The target was an IstB-like ATP-binding domain-containing protein from Actinomycetes, possibly just one domain of it: MNPTSNALRASLKALRLPGMLETLDARLVQAHGGQLGHLDFLQVLCQDEITRRETVAFQRRLQRAKFEQQVTLVALFTS

The starting binder was an antibody Fv, numbered sequentially along each chain: VH: QVQLQESGAEVMKPGASVKISCKATGYTFTAYTMEWMKQRPGGGLEYIGEILPGYGDTYYNEKFKGKATFTADTSSNTAYMQLSSLTSEDSAVYYCARGPTGGDYWGQGTTLTVSS VL: DIELTQSPATLSVTPGDSVSLSCRASQSVDDELHWYQQKSHEPPRLLIKYALILESGIPSRFSGSGSGTDFTLSINSVETEDFGMYFCGQSGGPTETFGGGTKLEIK

Predicted complex (target, then binder):
Amino acid sequence: MNPTSNALRASLKALRLPGMLETLDARLVQAHGGQLGHLDFLQVLCQDEITRRETVAFQRRLQRAKFEQQVTLVALFTS
Amino acid sequence: QVQLQESGAEVMKPGASVKISCKATGYTFTAYTMEWMKQRPGGGLEYIGEILPGYGDTYYNEKFKGKATFTADTSSNTAYMQLSSLTSEDSAVYYCARGPTGGDYWGQGTTLTVSS
Amino acid sequence: DIELTQSPATLSVTPGDSVSLSCRASQSVDDELHWYQQKSHEPPRLLIKYALILESGIPSRFSGSGSGTDFTLSINSVETEDFGMYFCGQSGGPTETFGGGTKLEIK
């Protein structure tokens, strides 16, 4: 029924933007409620993807830090 | 408290059609896609496709084009999947799941048995 | 379609053991790899999304690692309620696909 919506979702998937895809429908609900203009809608979608990427990156850094702490403790106790 | 309640088990003859329902509660129905999955005996999971309930937009795995048809009724918060021209290969458990990007909540499953 | 290969097919362990389950993708899915648990006669349950992010309500003994094509689900100190099937699923390609599963069973 809505070819623009299908094309948009296909584009988000092709560009590997799952954070935008995950929230797209919820953000559309906000926009239909009159709470978001076009620029705000786009900005919020972009921020959703940025937030997803930062969350994953933070989890990777945390796992790396725990590994390095474990390696350091082993080195200290195996002199 | 997100819940997805599927319709009951079905026993069907080859060549028939069946319509499975998935009633959503505990969240804004139009804010998420609804995905459909097939699980055959032996445990393998297959993604059939998904629907965006508010707009009615659908995406189908190529393997299921012509087999599955998705609809949704936003007044009853219910998604539907119709399976046509049933064969014994359609015998499986069918799940609805709240998408996108896979399912964070899944229905209890609908067992479909196709036998003559 | 992006094919997911899980190994091993079956893992037999004693409660208290720590285990790792492997999922390999035929092409990169970046971080769009998700892990599910399925117990007998139940629907799948999401454990970890985007390779690393533990879902709310999932015990901290579960963790995920990897990116691109090689992914691992780790369970530190398996408990009796952890036995069942584990699937990986990807959303990086246009069509979602699942691995064949790893059965975690009591030795």

The site was largely helical. The heavy chain met the target's N-terminal residues and the stretch around A26, while the light chain faced K13, R16, P18, E22 and the helix from R52 to Q63.

Structures and effects all came from comparing computed models of the interface, and none was measured. Each mutant was judged against the baseline, the best design up to that point.

## Mutant 1

Heavy-chain G54L and D57S, with light-chain I53L, improved predicted binding. In CDR-H2, L54 packed on target L28, where glycine had made no steady contact. S57 kept aspartate's hydrogen bond to target S5 but lost its packing on N6. In CDR-L2, L53 extended the contact from target T55 to V56 and Q59, and elsewhere heavy-chain E50 gained a salt bridge with target R9. Broader nonpolar packing plausibly helped, though no substitution was isolated. All three entered the baseline.

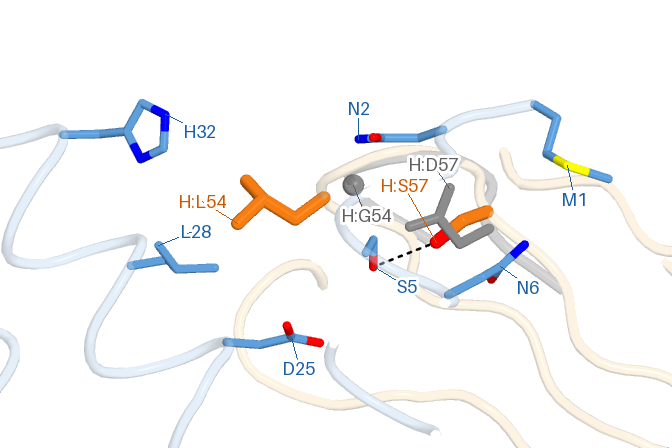
Heavy-chain D57S and G54L near target S5, N6 and L28, with old side chains gray, new ones orange and target residues blue. Throughout, dashed lines are the polar contacts of just the one model drawn; the description keeps to bonds found in a majority of the models.

## Mutant 2

Predicted affinity fell sharply with heavy-chain A31G and light-chain E32V. A31, in CDR-H1, had packed on target A26 and shared a backbone hydrogen bond with it, while E32 had rested against target P18. The mutant could not be placed reliably, so either the lost methyl group or the branched valine might have been responsible.

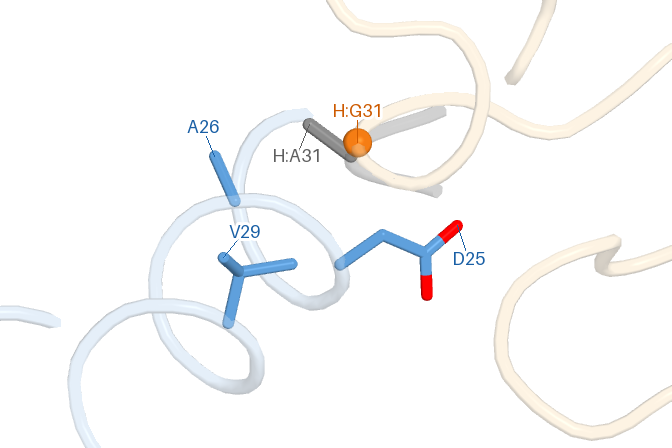
Heavy-chain A31G beside target D25, A26 and V29.

## Mutant 3

Heavy-chain L54V alone gave a much poorer predicted binder, with no dependable binding geometry. Leucine had packed on target L28. Shorter reach was an incomplete explanation, since the starting design had glycine here; valine's branching next to the backbone may also have suited the loop poorly.

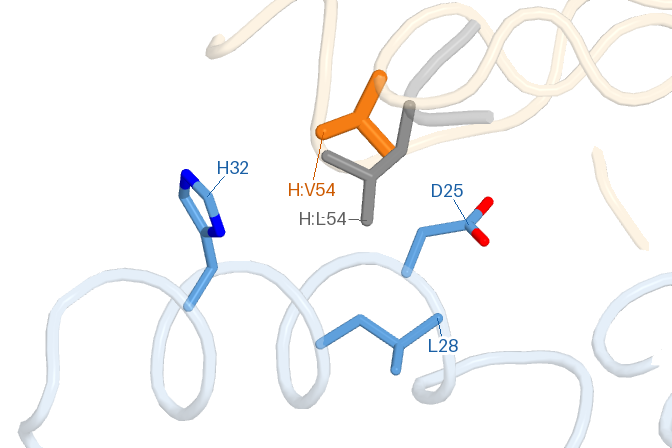
Heavy-chain L54V near target D25, L28 and H32.

## Mutant 4

Light-chain G92A, in CDR-L3, was favored by the calculation. Glycine's backbone hydrogen bond to target R16 gave way to alanine packing on that residue, and heavy-chain L54 gained contact with target V29. Arginine has a hydrocarbon stretch below its charged tip, which probably offered the methyl group a surface. A92 was carried forward.

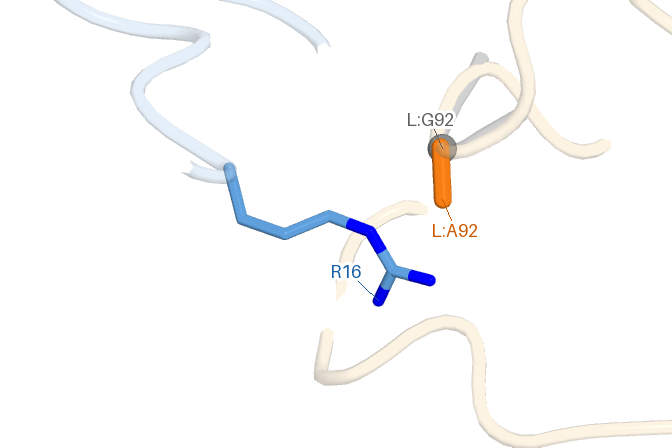
Light-chain G92A beside target R16.

## Mutant 5

Heavy-chain T33D with light-chain V29Y was strongly disfavored by the calculation. T33 had only grazed target R9 and D25, and light-chain V29 had scarcely reached target R16. No reliable complex emerged, and such faint contacts did not explain why. Charge repulsion from target D25 or crowding by the tyrosine were possibilities.

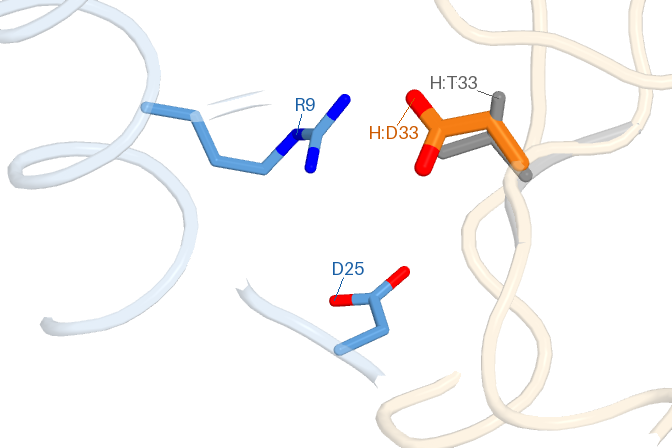
Heavy-chain T33D, laid onto the baseline's pose, near target R9 and D25.

## Mutant 6

Combining heavy-chain Y55I and light-chain D30E greatly reduced predicted binding. Y55 had lain against target N2, S5 and L28, and D30 had formed a salt bridge with target R16. Isoleucine branches near the backbone, and glutamate holds its charge farther out than aspartate. Either might have spoiled the fit, but the mutant's placement was too uncertain to tell.

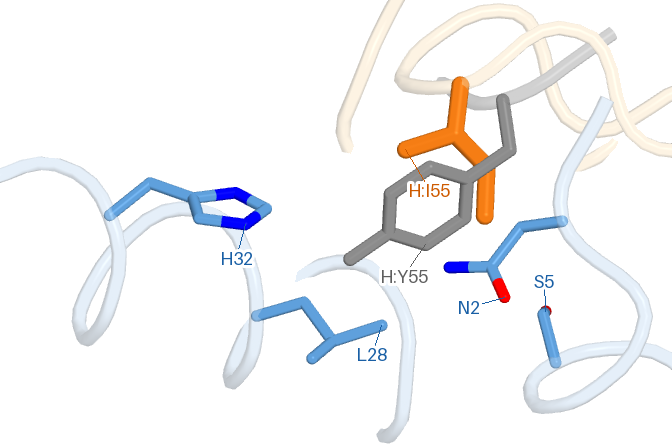
Heavy-chain Y55I near target N2, S5, L28 and H32.

## Mutant 7

With heavy-chain L52A and P100G, the antibody was predicted to bind more tightly. L52 had packed on target R9 and D25, and P100, in CDR-H3, on target L21 and E22; their replacements made only glancing contact. Heavy-chain S57 gained hydrogen bonding to target S5, whereas heavy-chain T101 lost its packing on P18 and its hydrogen bond to E22. These mostly subtractive changes did not explain the gain, although smaller residues may have let the loops settle better. Both joined the baseline.

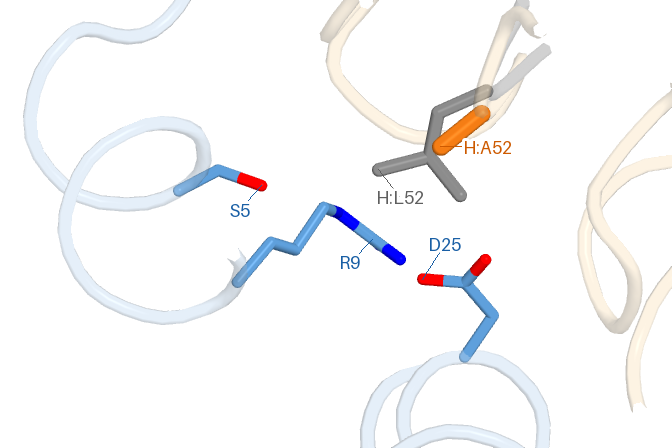
Heavy-chain L52A near target S5, R9 and D25.

## Mutant 8

Heavy-chain L54K plus light-chain A92F made a poorer predicted binder. K54 kept contact with target V29 and hydrogen-bonded to H32, but gave up L28. F92 still packed on target R16, yet that arginine lost its salt bridge with light-chain D30 and its hydrogen bond to the light-chain S28 backbone. The large ring may have displaced R16, though the lysine could also have contributed.

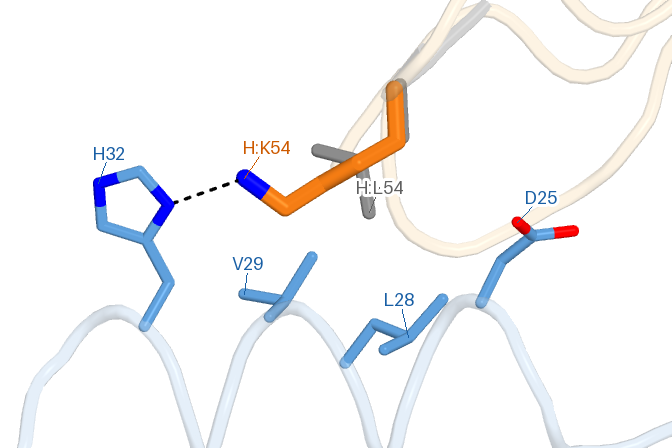
Heavy-chain L54K near target D25, L28, V29 and H32.

## Mutant 9

Predicted affinity dropped steeply with heavy-chain S57E and T58G and light-chain S91H. S57 had hydrogen-bonded to target S5 and N6; glutamate spread over M1, N2, S5 and N6, bonding to S5 and the backbone of N2 and N6. Position 58 stayed marginal. However, H91 lost serine's backbone hydrogen bond to target K13, and heavy-chain Y55 left target N2. Those losses may have outweighed the new contacts.

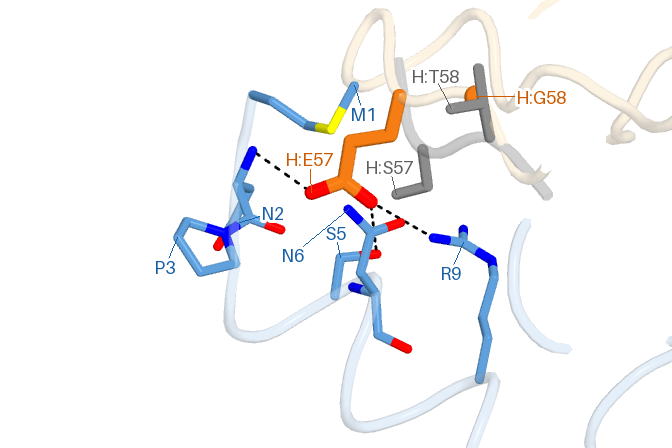
Heavy-chain S57E and T58G near target M1, N2, S5, N6 and R9.

## Mutant 10

Heavy-chain A31S and Y55L left predicted binding essentially unchanged. S31 still packed on target A26, without the backbone hydrogen bond, and L55 retained N2 and S5 but not L28. Light-chain Y50 regained packing on target E22. An aromatic ring at heavy-chain 55 thus appeared dispensable. The baseline stayed as it was.

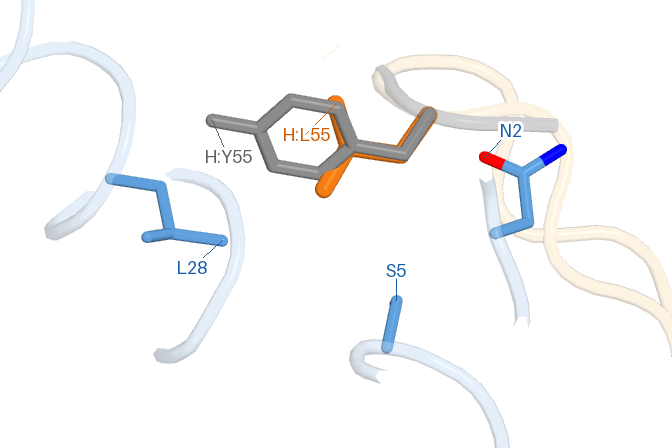
Heavy-chain Y55L near target N2, S5 and L28.

## Mutant 11

Heavy-chain Y55L and S57D, with light-chain P94D, were predicted to bind about as tightly as the baseline. D57 kept a hydrogen bond to target S5 and added a salt bridge with R9, but L55 merely brushed tyrosine's former partners. Light-chain 94 remained at the fringe of target K13. Gains and losses may have cancelled, and none of the substitutions was kept.

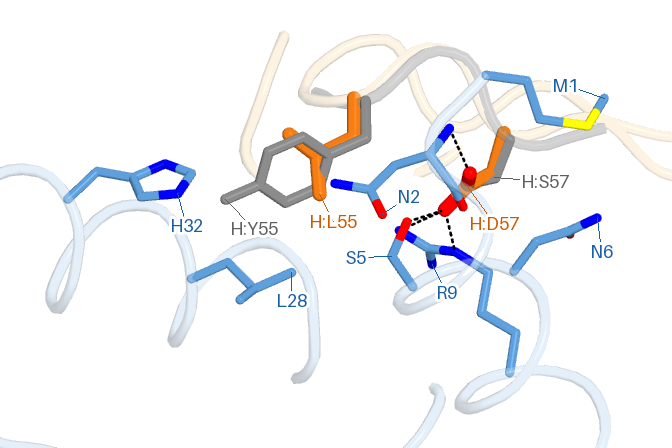
Heavy-chain S57D and Y55L near target N2, S5, N6, R9 and L28.

## Mutant 12

The antibody with heavy-chain A31H and L54E was predicted to bind far more weakly, and its orientation became uncertain. Histidine may have crowded the close approach of A31 to target A26. Glutamate brought charge where leucine had covered target L28 and V29, near the acidic D25. Their effects could not be separated.

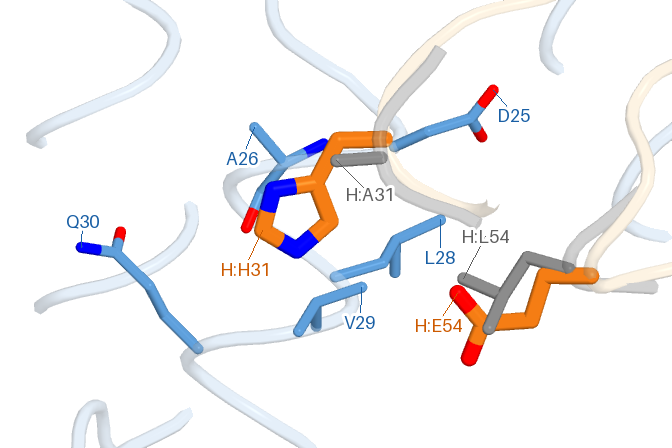
Heavy-chain L54E and A31H, laid onto the baseline's pose, near target D25, A26, L28 and V29.

## Mutant 13

Heavy-chain T33N with light-chain Y50T reduced predicted binding severely, leaving no trustworthy model of the complex. T33 had been peripheral, but Y50, in CDR-L2, had packed on target P18 and R52 and hydrogen-bonded to E22. Threonine was probably too short for those roles, although the asparagine could not be excluded as a cause.

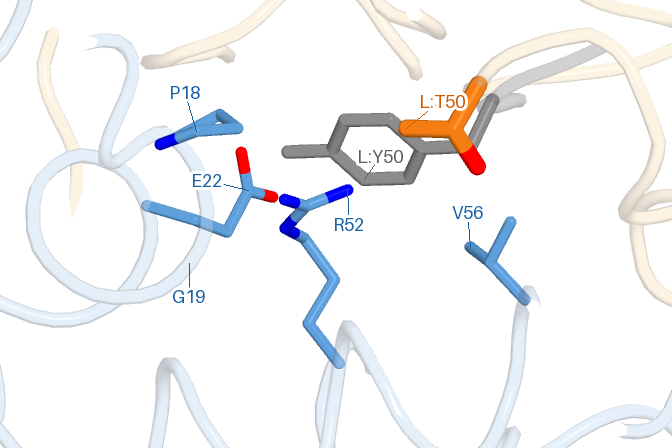
Light-chain Y50T near target P18, E22 and R52.

## Mutant 14

Light-chain Y50F by itself was heavily disfavored by the calculation and gave no convincing placement. Phenylalanine preserved the ring that had met target P18 and R52, removing only the hydroxyl. This suggested that the hydrogen bond to target E22 was important and that aromatic packing alone was insufficient.

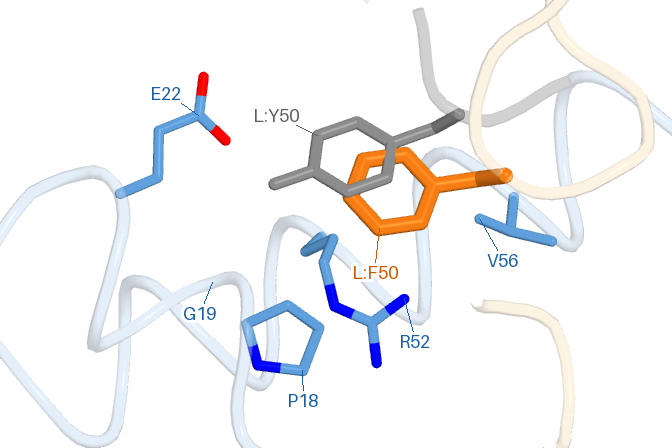
Light-chain Y50F near target P18, E22 and R52.

## Mutant 15

Light-chain Y50T and S91A together yielded a far poorer predicted binder, again without a reliable orientation. S91 had bonded to target K13 through its backbone, which alanine could in principle still do. Losing tyrosine's ring and its reach to target E22 was therefore the likelier cause, though S91A was never tested alone.

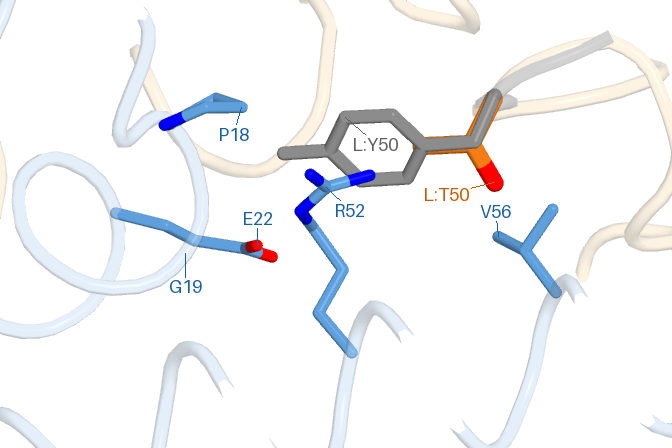
Light-chain Y50T, laid onto the baseline's pose, near target P18, E22 and R52.

## The final design and what the target favored

The best design was mutant 7, a far better predicted binder than the start, with a confidently modelled interface. It carried heavy-chain L52A, G54L, D57S and P100G and light-chain I53L and G92A.

Its sequence was: VH: QVQLQESGAEVMKPGASVKISCKATGYTFTAYTMEWMKQRPGGGLEYIGEIAPLYGSTYYNEKFKGKATFTADTSSNTAYMQLSSLTSEDSAVYYCARGGTGGDYWGQGTTLTVSS VL: DIELTQSPATLSVTPGDSVSLSCRASQSVDDELHWYQQKSHEPPRLLIKYALLLESGIPSRFSGSGSGTDFTLSINSVETEDFGMYFCGQSAGPTETFGGGTKLEIK

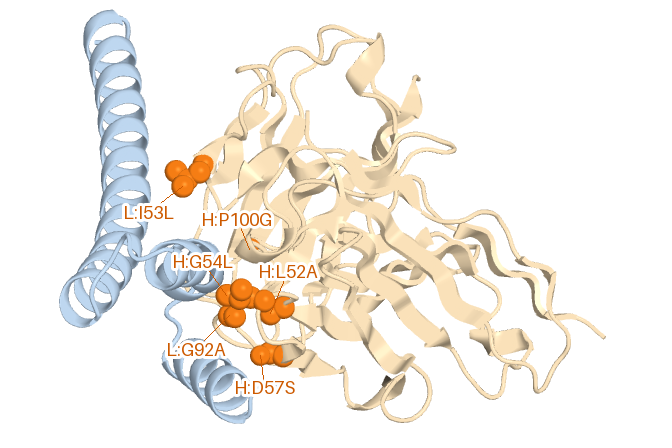
The final complex, with the target pale blue, the binder pale orange and side chains that differ from the start as orange spheres.

On the light chain, the predictions favored tyrosine at 50, with its hydroxyl on target E22, and a small alanine at 92 against target R16. Around them, light-chain D30, D31 and K49 formed salt bridges with target R16, R52 and E22, respectively. Light-chain L52 and L53 covered the target helix from T55 to Q63, and backbone hydrogen bonds held target K13.

On the heavy chain, they favored leucine at 54 over target L28 and V29, alanine or serine at 31 against A26, and a short polar residue at 57 beside S5. Tyrosine or leucine served at 55, and small residues at 52 and 100 were favored as a pair.

The clearest substitutions to avoid were light-chain Y50F and heavy-chain L54V, each heavily disfavored alone. Charge at heavy-chain 54, replacement of heavy-chain T33, and bulk at heavy-chain 31 or light-chain 91 and 92 also accompanied weaker predicted binding, but only in combination with other changes.